# Mutations in a minibinder against pyridoxamine 5'-phosphate oxidase

The target was a bacterial pyridoxamine 5'-phosphate oxidase.

Target sequence: MNEVVQFLNESPIVYFSTIGVDGKPKVRPFQFMLAEEGKVFFCTSNQKDVFSEIEKNKNIELCTMNSKNEWIRINGKVVFSNDMKIKEKVLNSSELVKNIYKSADNKIFEVFYIDDAKATIYDFSGNPPRKYTF

Starting binder sequence: NHLSKAEREPITRPQALAFTEQLIGYSRSLIKNKGDKVAEAALEILKKLRVEVKNGADPEEAMKLLHAIAAQLE

Here is the predicted structure of the unmutated complex.
């Protein structure tokens, strides 16, 4: 878990894959916001296509690479959070996100974490990939 | 080794300004076509950033913010 959070803090723009409403794979950049209570949090607007995709099928996978030639995959299921304390923390973790949404109760502001998460970190050391669940 | 020659060059001010203009245009399109509220907020941020970059803000830091804004617009 700590290594996963370090990876995401160093490379917060991740490529986030969903199943489209048409059943086809879709992917776009998302920003990792913060880790809290053993969960990794993201945010989005409920006006985006990705929101509708996730509502229909919560299964996702993301990947990114760091500057150390390591790469991470995380798969799991999206759970949207209605906890206002968490939403405020996410909002305040990024000046940009704060400036976009202004308030944690903004009706389009959605915060989520990845449940049943399986993370795998790959490198070129010849050792088995490092695996984490959370 | 041509892969080692692909090491990133420093970001220039014209590059940062060009991407800022691209995101402004993209944001206007999202507002017009979808009424996108994130794009409305992003447009105002981008207009301020454009002024800051013209007035000497670090192009590397501006580019980081531009990539973050782009991720919010996707």
């Amino acid at each position: 878990m700590n290594e996963v959070v370090q990876f995401l803090n160093e490379s917060p723009i991740v490529y986030f894959s969903t199943i489209g409403v048409d059943g086809k794979p879709k992917v776009r950049p998302f920003q990792f916001m913060l880790a809290e209570e053993g969960k990794v949090f993201f945010c989005t607007s409920n006006q985006k296509d990705v929101f509708s995709e996730i509502e229909k099928n919560k299964n996702i996978e993301l990947c990114t690479m760091n500057s150390k030639n390591e790469w991470i995959r995380i798969n799991g299921k999206v759970v949207f959070s209605n906890d206002m304390k968490i939403k405020e923390k996410v909002l305040n973790s990024s000046e940009l996100v704060k400036n976009i949404y202004k308030s944690a109760d903004n009706k389009i502001f959605e915060v989520f974490y990845i449940d049943d998460a399986k993370a795998t970190i790959y490198d070129f050391s010849g050792n088995p990939p490092r695996k984490y669940t959370f | 080794n041509h892969l080692s020659k692909a090491e990133r060059e420093p970001i220039t001010r014209p590059q940062a300004l060009a991407f800022t203009e691209q995101l402004i245009g993209y944001s206007r399109s999202l507002i017009k076509n979808k009424g996108d509220k994130v794009a409305e907020a992003a447009l105002e941020i981008l207009k301020k950033l454009r002024v800051e970059v013209k007035n000497g803000a670090d192009p590397e830091e501006a580019m980081k913010l531009l990539h973050a804004i782009a991720a919010q617009l996707e």

All structures and effects on binding were predicted from modelled interfaces, and none was measured.

## Step 1: I45S

The starting design served as the first template. I45S replaced a helix 2 isoleucine that lay against target N99. For this variant, predicted affinity relative to the template fell sharply. The binder could no longer be placed reliably, perhaps because serine was too small and polar to preserve the packing.

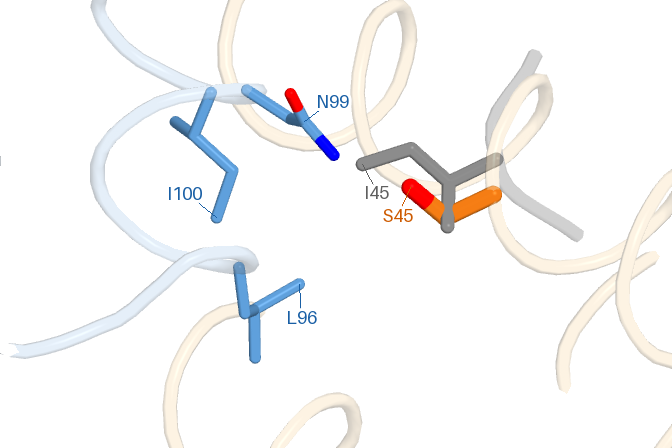
I45S near target L96, N99 and I100, with the old side chain gray, the new one orange and target residues blue. Each close-up shows one of several predicted models, with close polar atoms joined by dashes; some don't hold up in repeat predictions, and the text doesn't count them.

## Step 2: A71T

A71T enlarged a helix 3 alanine that touched target P29. Against the target, it made for a better predicted binder and became the template. Threonine reached both P29 and F30 of the target, probably filling space that alanine had left open. Binder G35 and E74 also gained backbone hydrogen bonds to target Q47 and K48, respectively, while E74 left target P29.

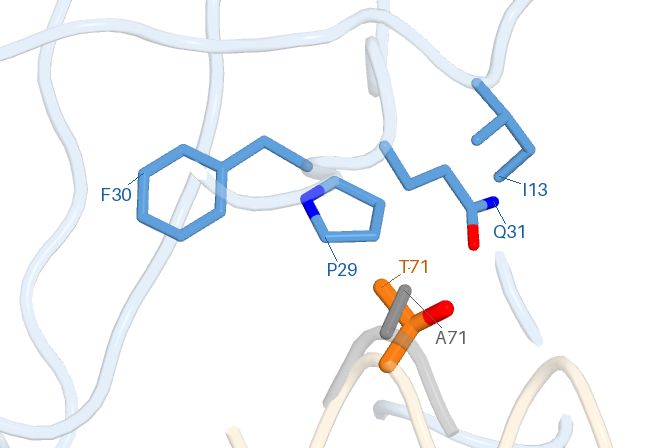
A71T beside target I13, P29, F30 and Q31.

## Step 3: A18E

A18E placed a charge on helix 1, where alanine had no lasting target contact. The change was predicted to be roughly neutral for binding and was not kept. Glutamate also stayed clear of the target, which likely explained the indifference.

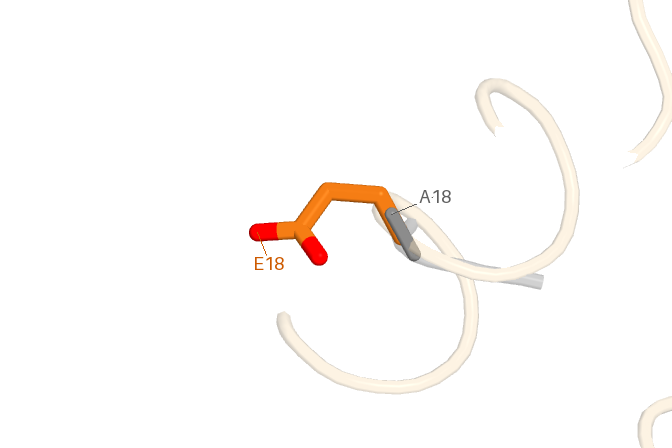
A18E, with no target residue close enough to draw.

## Step 4: V38D+A41H

V38D+A41H altered helix 2, where V38 had rested on target I100 and Y101, and A41 on target I100. Swapped into the template, the pair severely impaired predicted binding, and no dependable bound arrangement emerged. Burying a charge against nonpolar side chains, or crowding them with histidine, could each have been responsible.

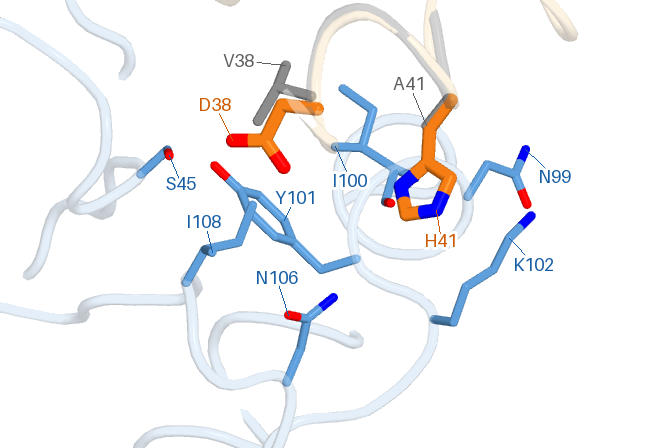
V38D+A41H laid onto the earlier pose, with target residues including N99, I100, Y101 and I108.

## Step 5: L3V

L3V shortened a loop residue that made no steady contact with the target. The variant's computed affinity stayed about level, and the template was retained. Valine likewise lay outside the interface. Binder E74 lost its backbone hydrogen bond to target K48, apparently at little cost.

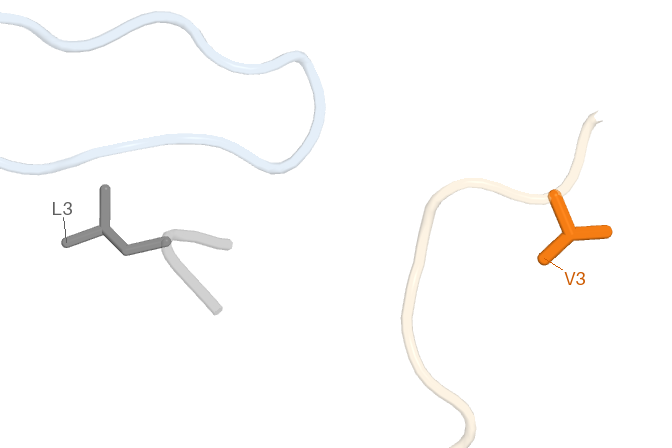
L3V, with the old binder laid onto the new pose and no target residue near enough to show.

## Step 6: K32E+K37E

K32E+K37E reversed two binder charges. K32 on helix 1 had no regular partner, whereas K37 on helix 2 lay against target Q47 and I108, with a backbone hydrogen bond to Q47. The pair made for a better predicted binder and joined A71T in the template.

Binder E37 kept the lysine's contacts and added a hydrogen bond to target Q47, while binder E32 stayed off the target and G35 lost its bond to Q47. A carboxylate is a good acceptor for a glutamine amide, making E37 the likelier contributor, although neither mutation was tested alone.

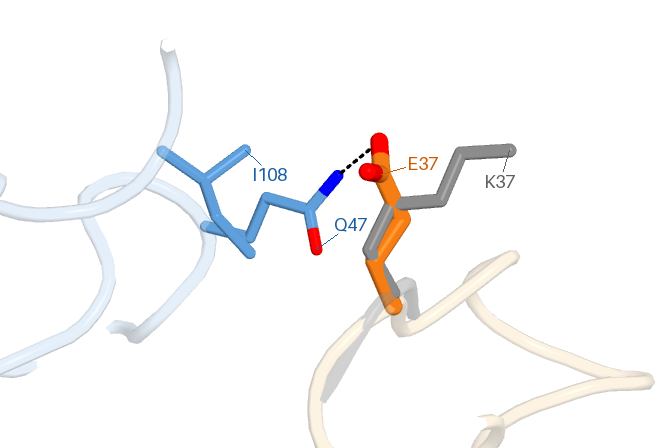
K37E beside target Q47 and I108.

## Step 7: A68S

A68S added a hydroxyl to a helix 3 alanine that grazed target L96. The change hurt predicted binding. Serine only brushed target Q31 and L96, so its hydroxyl may have been partly buried without a partner. Elsewhere, binder D36 formed a salt bridge with target K48 and binder T71 reached target I13, while binder E74 lost its bond to K48.

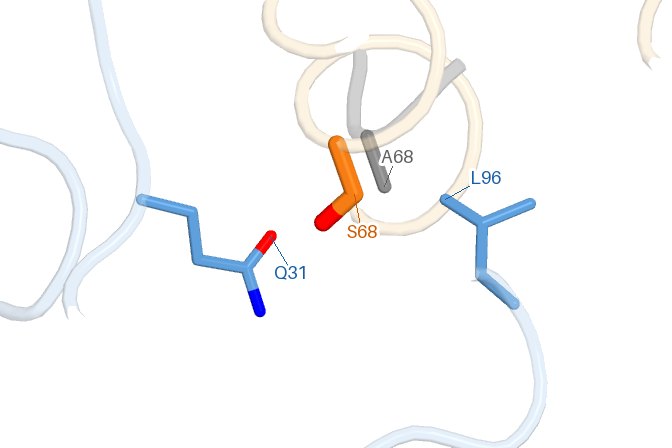
A68S near target Q31 and L96.

## Step 8: F19M+L23F

F19M+L23F exchanged two hydrophobic helix 1 residues, neither in sustained contact with the target. Introduced into the template, the pair impaired modelled binding. The new residues also stayed off the target, yet binder L65 lost target L96 and binder T71 gained target I13. Repacking of the binder's core may have shifted helix 3.

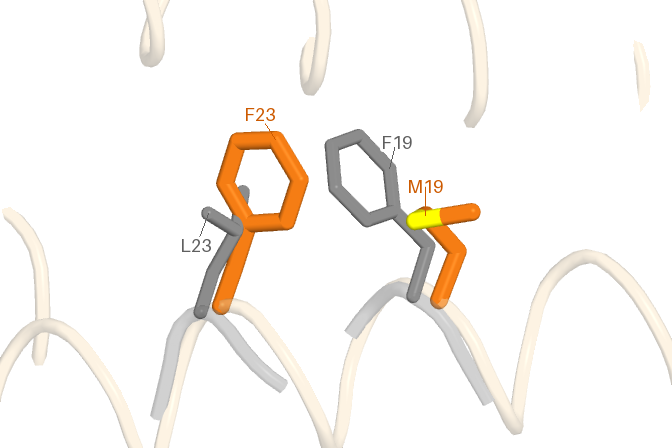
F19M+L23F, with no target residue within drawing range.

## Step 9: A68S+Q72M

A68S+Q72M changed two helix 3 residues. A68 had skimmed target L96, while Q72 had packed against target L96 and I100 and shared a backbone hydrogen bond with target K48. For this variant, predicted affinity fell.

Methionine kept that bond and target I100 but traded target L96 for V97, and serine again lay at the edge of target Q31 and L96. Because A68S had been unfavorable alone, the loss could not be assigned to methionine.

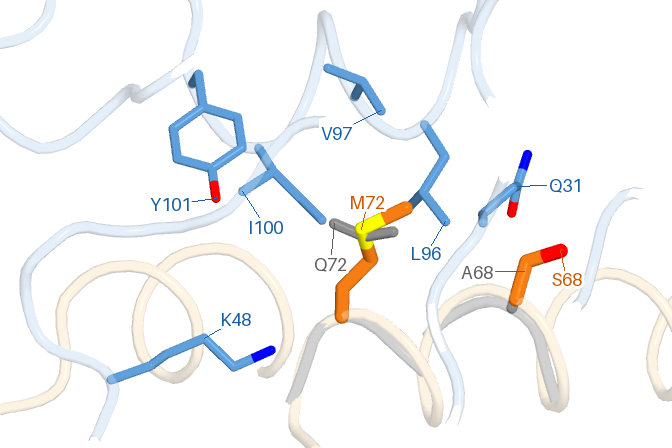
A68S+Q72M among target Q31, K48, L96, V97, I100 and Y101.

## Step 10: R28K

R28K conserved the charge of a binder helix 1 arginine with no stable target contact. It made for an essentially unchanged binder in the prediction and was not adopted. Lysine found no partner either. Target K48 gained a salt bridge to binder D36 and lost its bond to binder E74, with no evident net effect.

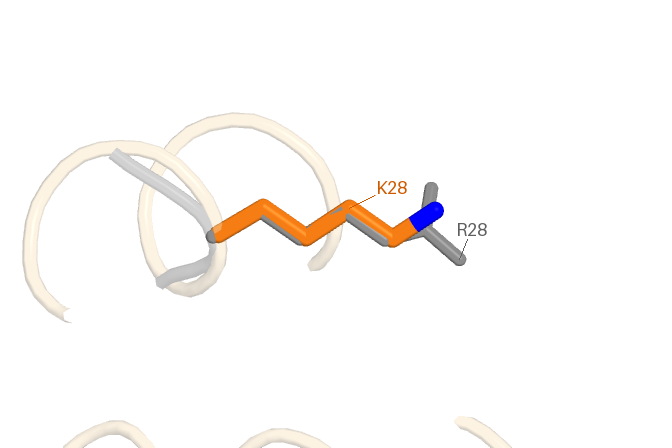
Binder mutation R28K, with no target residue close enough to appear.

## Step 11: L73P

L73P put proline at the end of helix 3, where leucine had shared a backbone hydrogen bond with target K48. The change hurt predicted binding badly. That bond disappeared, and proline made only glancing contact with target R28, P29 and K48. Binder T71 lost target P29 and F30, and binder L65 lost target L96.

Proline restricts the backbone and lacks an amide hydrogen, so it probably distorted the helix end. New contacts from binder D36 and V38 to target K48 did not compensate.

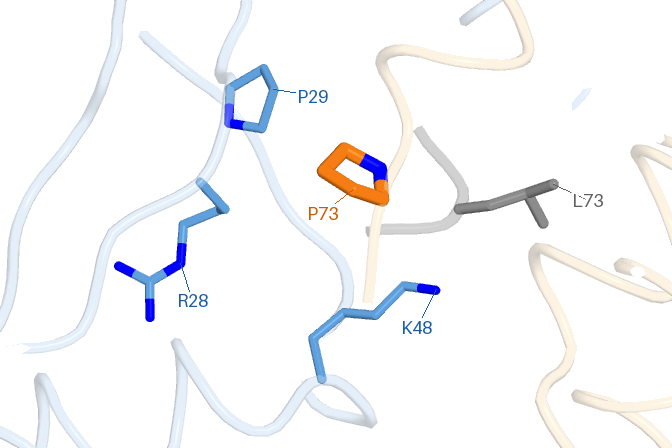
L73P beside target R28, P29 and K48.

## Step 12: A42I+Q72M

A42I+Q72M enlarged a helix 2 alanine with no steady target contact and replaced the glutamine that engaged target K48, L96 and I100. Placed in the template, the pair impaired computed binding. Isoleucine reached target I100, and methionine met target Q31, V97 and I100. However, binder positions 72 and 74 lost their backbone bonds to target K48, and binder T71 lost target F30. The added bulk may have displaced the end of helix 3.

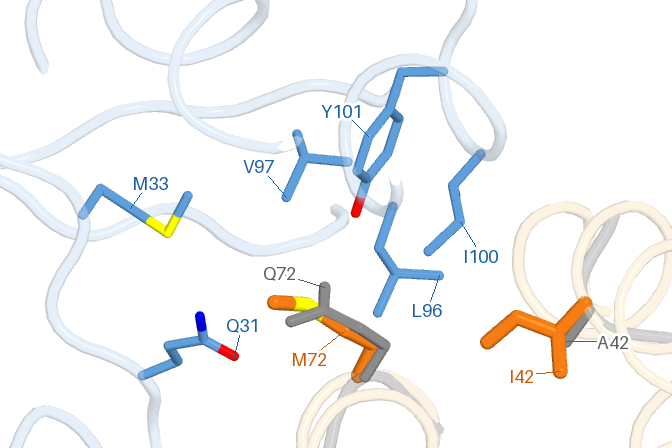
A42I+Q72M with target Q31, M33, L96, V97, I100 and Y101.

## Step 13: I24K+E37K

I24K+E37K charged a helix 1 position outside the interface and reverted the glutamate that bonded to target Q47 and touched target I108. Expected affinity for the target fell. Binder K37 kept the packing and backbone bond but lost the additional hydrogen bond to Q47, while binder K24 stayed off the target. This agreed with a role for E37, although replacing I24 could also have destabilized the binder.

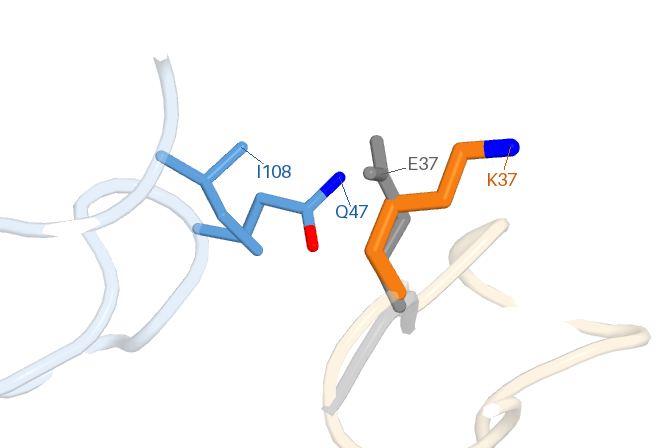
E37K next to target Q47 and I108.

## Step 14: V38S

V38S put a small polar residue in place of the valine seated on target I100 and Y101. It made for a worse predicted binder. Serine retained Y101 and hydrogen-bonded to target K48 but lost I100. Nonpolar packing here seemed to be worth more than the new bond, even with an added salt bridge from binder D36 to K48.

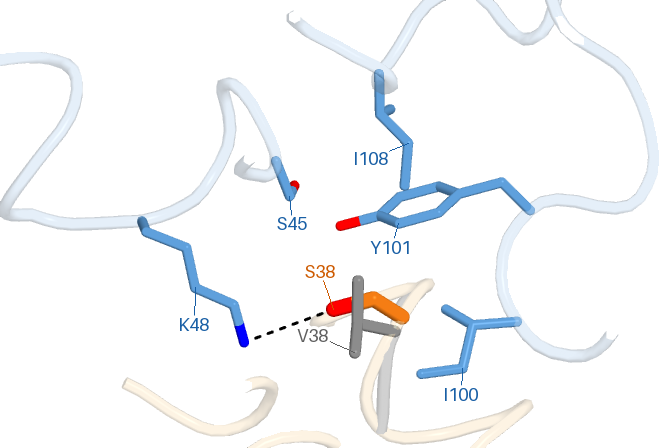
V38S among target S45, K48, I100, Y101 and I108.

## Step 15: Q72L

Q72L substituted a branched hydrophobic residue for the glutamine that spanned target L96 and I100 and bonded to target K48. The change hurt modelled binding. Leucine kept L96 and the backbone bond but lost I100, which binder I45 now touched. Binder T71 also lost target F30. Glutamine's longer reach and polar tip may have fitted this site better.

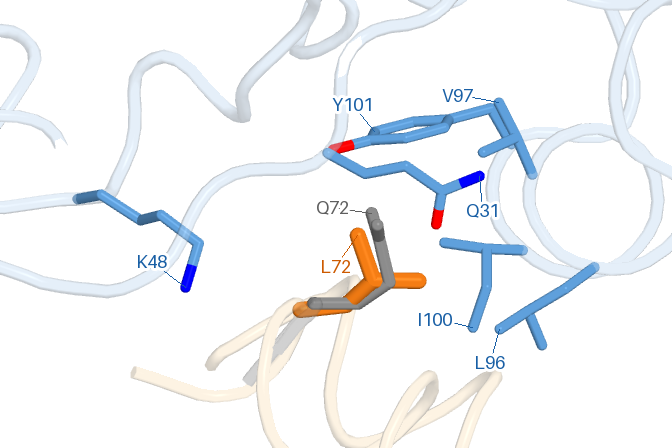
Q72L with target Q31, K48, L96, V97, I100 and Y101.

## Step 16: A41M+A68M

A41M+A68M lengthened two binder alanines, the first resting on target I100 and the second just reaching target L96. Swapped into the template, the pair impaired predicted binding. Binder M41 still touched only I100, while binder M68 met target I13 and Q31, and binder T71 exchanged target F30 for I13. Either methionine may have been too large to let the helices sit closely.

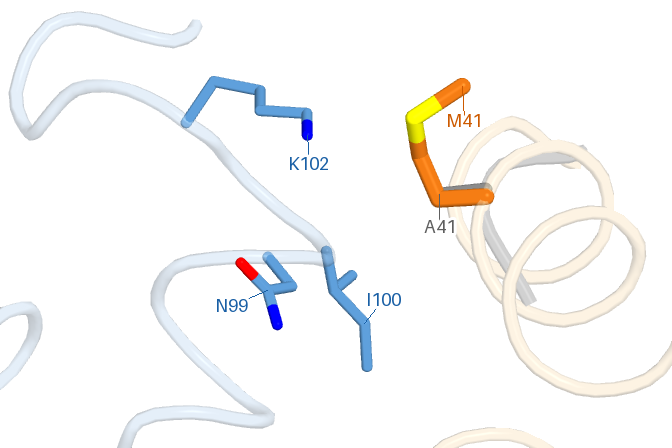
A41M near target N99, I100 and K102.

## The final design and the target's preferences

The best design was the template from step 6, K32E+K37E+A71T. It was predicted to bind far better than the starting design, with a confidently modelled interface.

Final binder sequence: NHLSKAEREPITRPQALAFTEQLIGYSRSLIENKGDEVAEAALEILKKLRVEVKNGADPEEAMKLLHAIATQLE

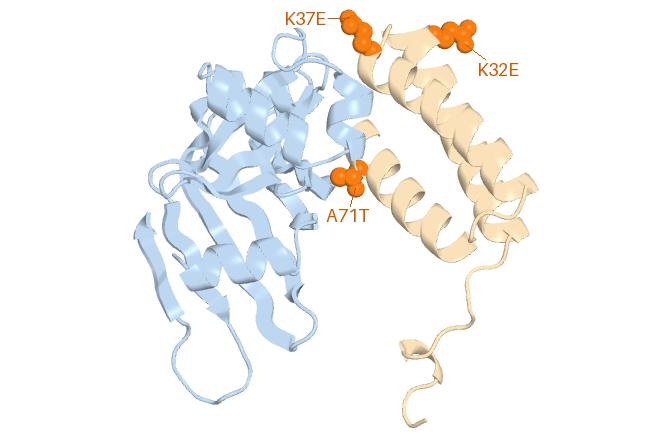
The final complex, with the target pale blue, the binder pale orange and side chains that differ from the start as orange spheres.

The predictions favored an interface carried by binder helices 2 and 3. Binder V38, A41, I45, L65 and I69 supplied nonpolar packing against target L96, N99, I100 and Y101. Branched hydrophobic side chains were preferred to serine at positions 38 and 45. Alanine remained the best choice tried at 41 and 68, as did glutamine at 72, although several alternatives were tested only in pairs.

Around that patch, the predictions favored threonine at binder position 71, against target P29 and F30, and probably glutamate at 37, as a hydrogen-bond acceptor for target Q47. Binder residues 72 to 74 held target K48 through backbone hydrogen bonds, of which that from E74 appeared dispensable.

The predictions argued against polar substitutions in the nonpolar patch, proline at binder position 73 and, less certainly, added bulk at 41, 42 or 68 or changes to the large hydrophobic residues of helix 1. A new contact was not enough in itself, since several variants gained one while disturbing existing packing and were predicted to bind more weakly.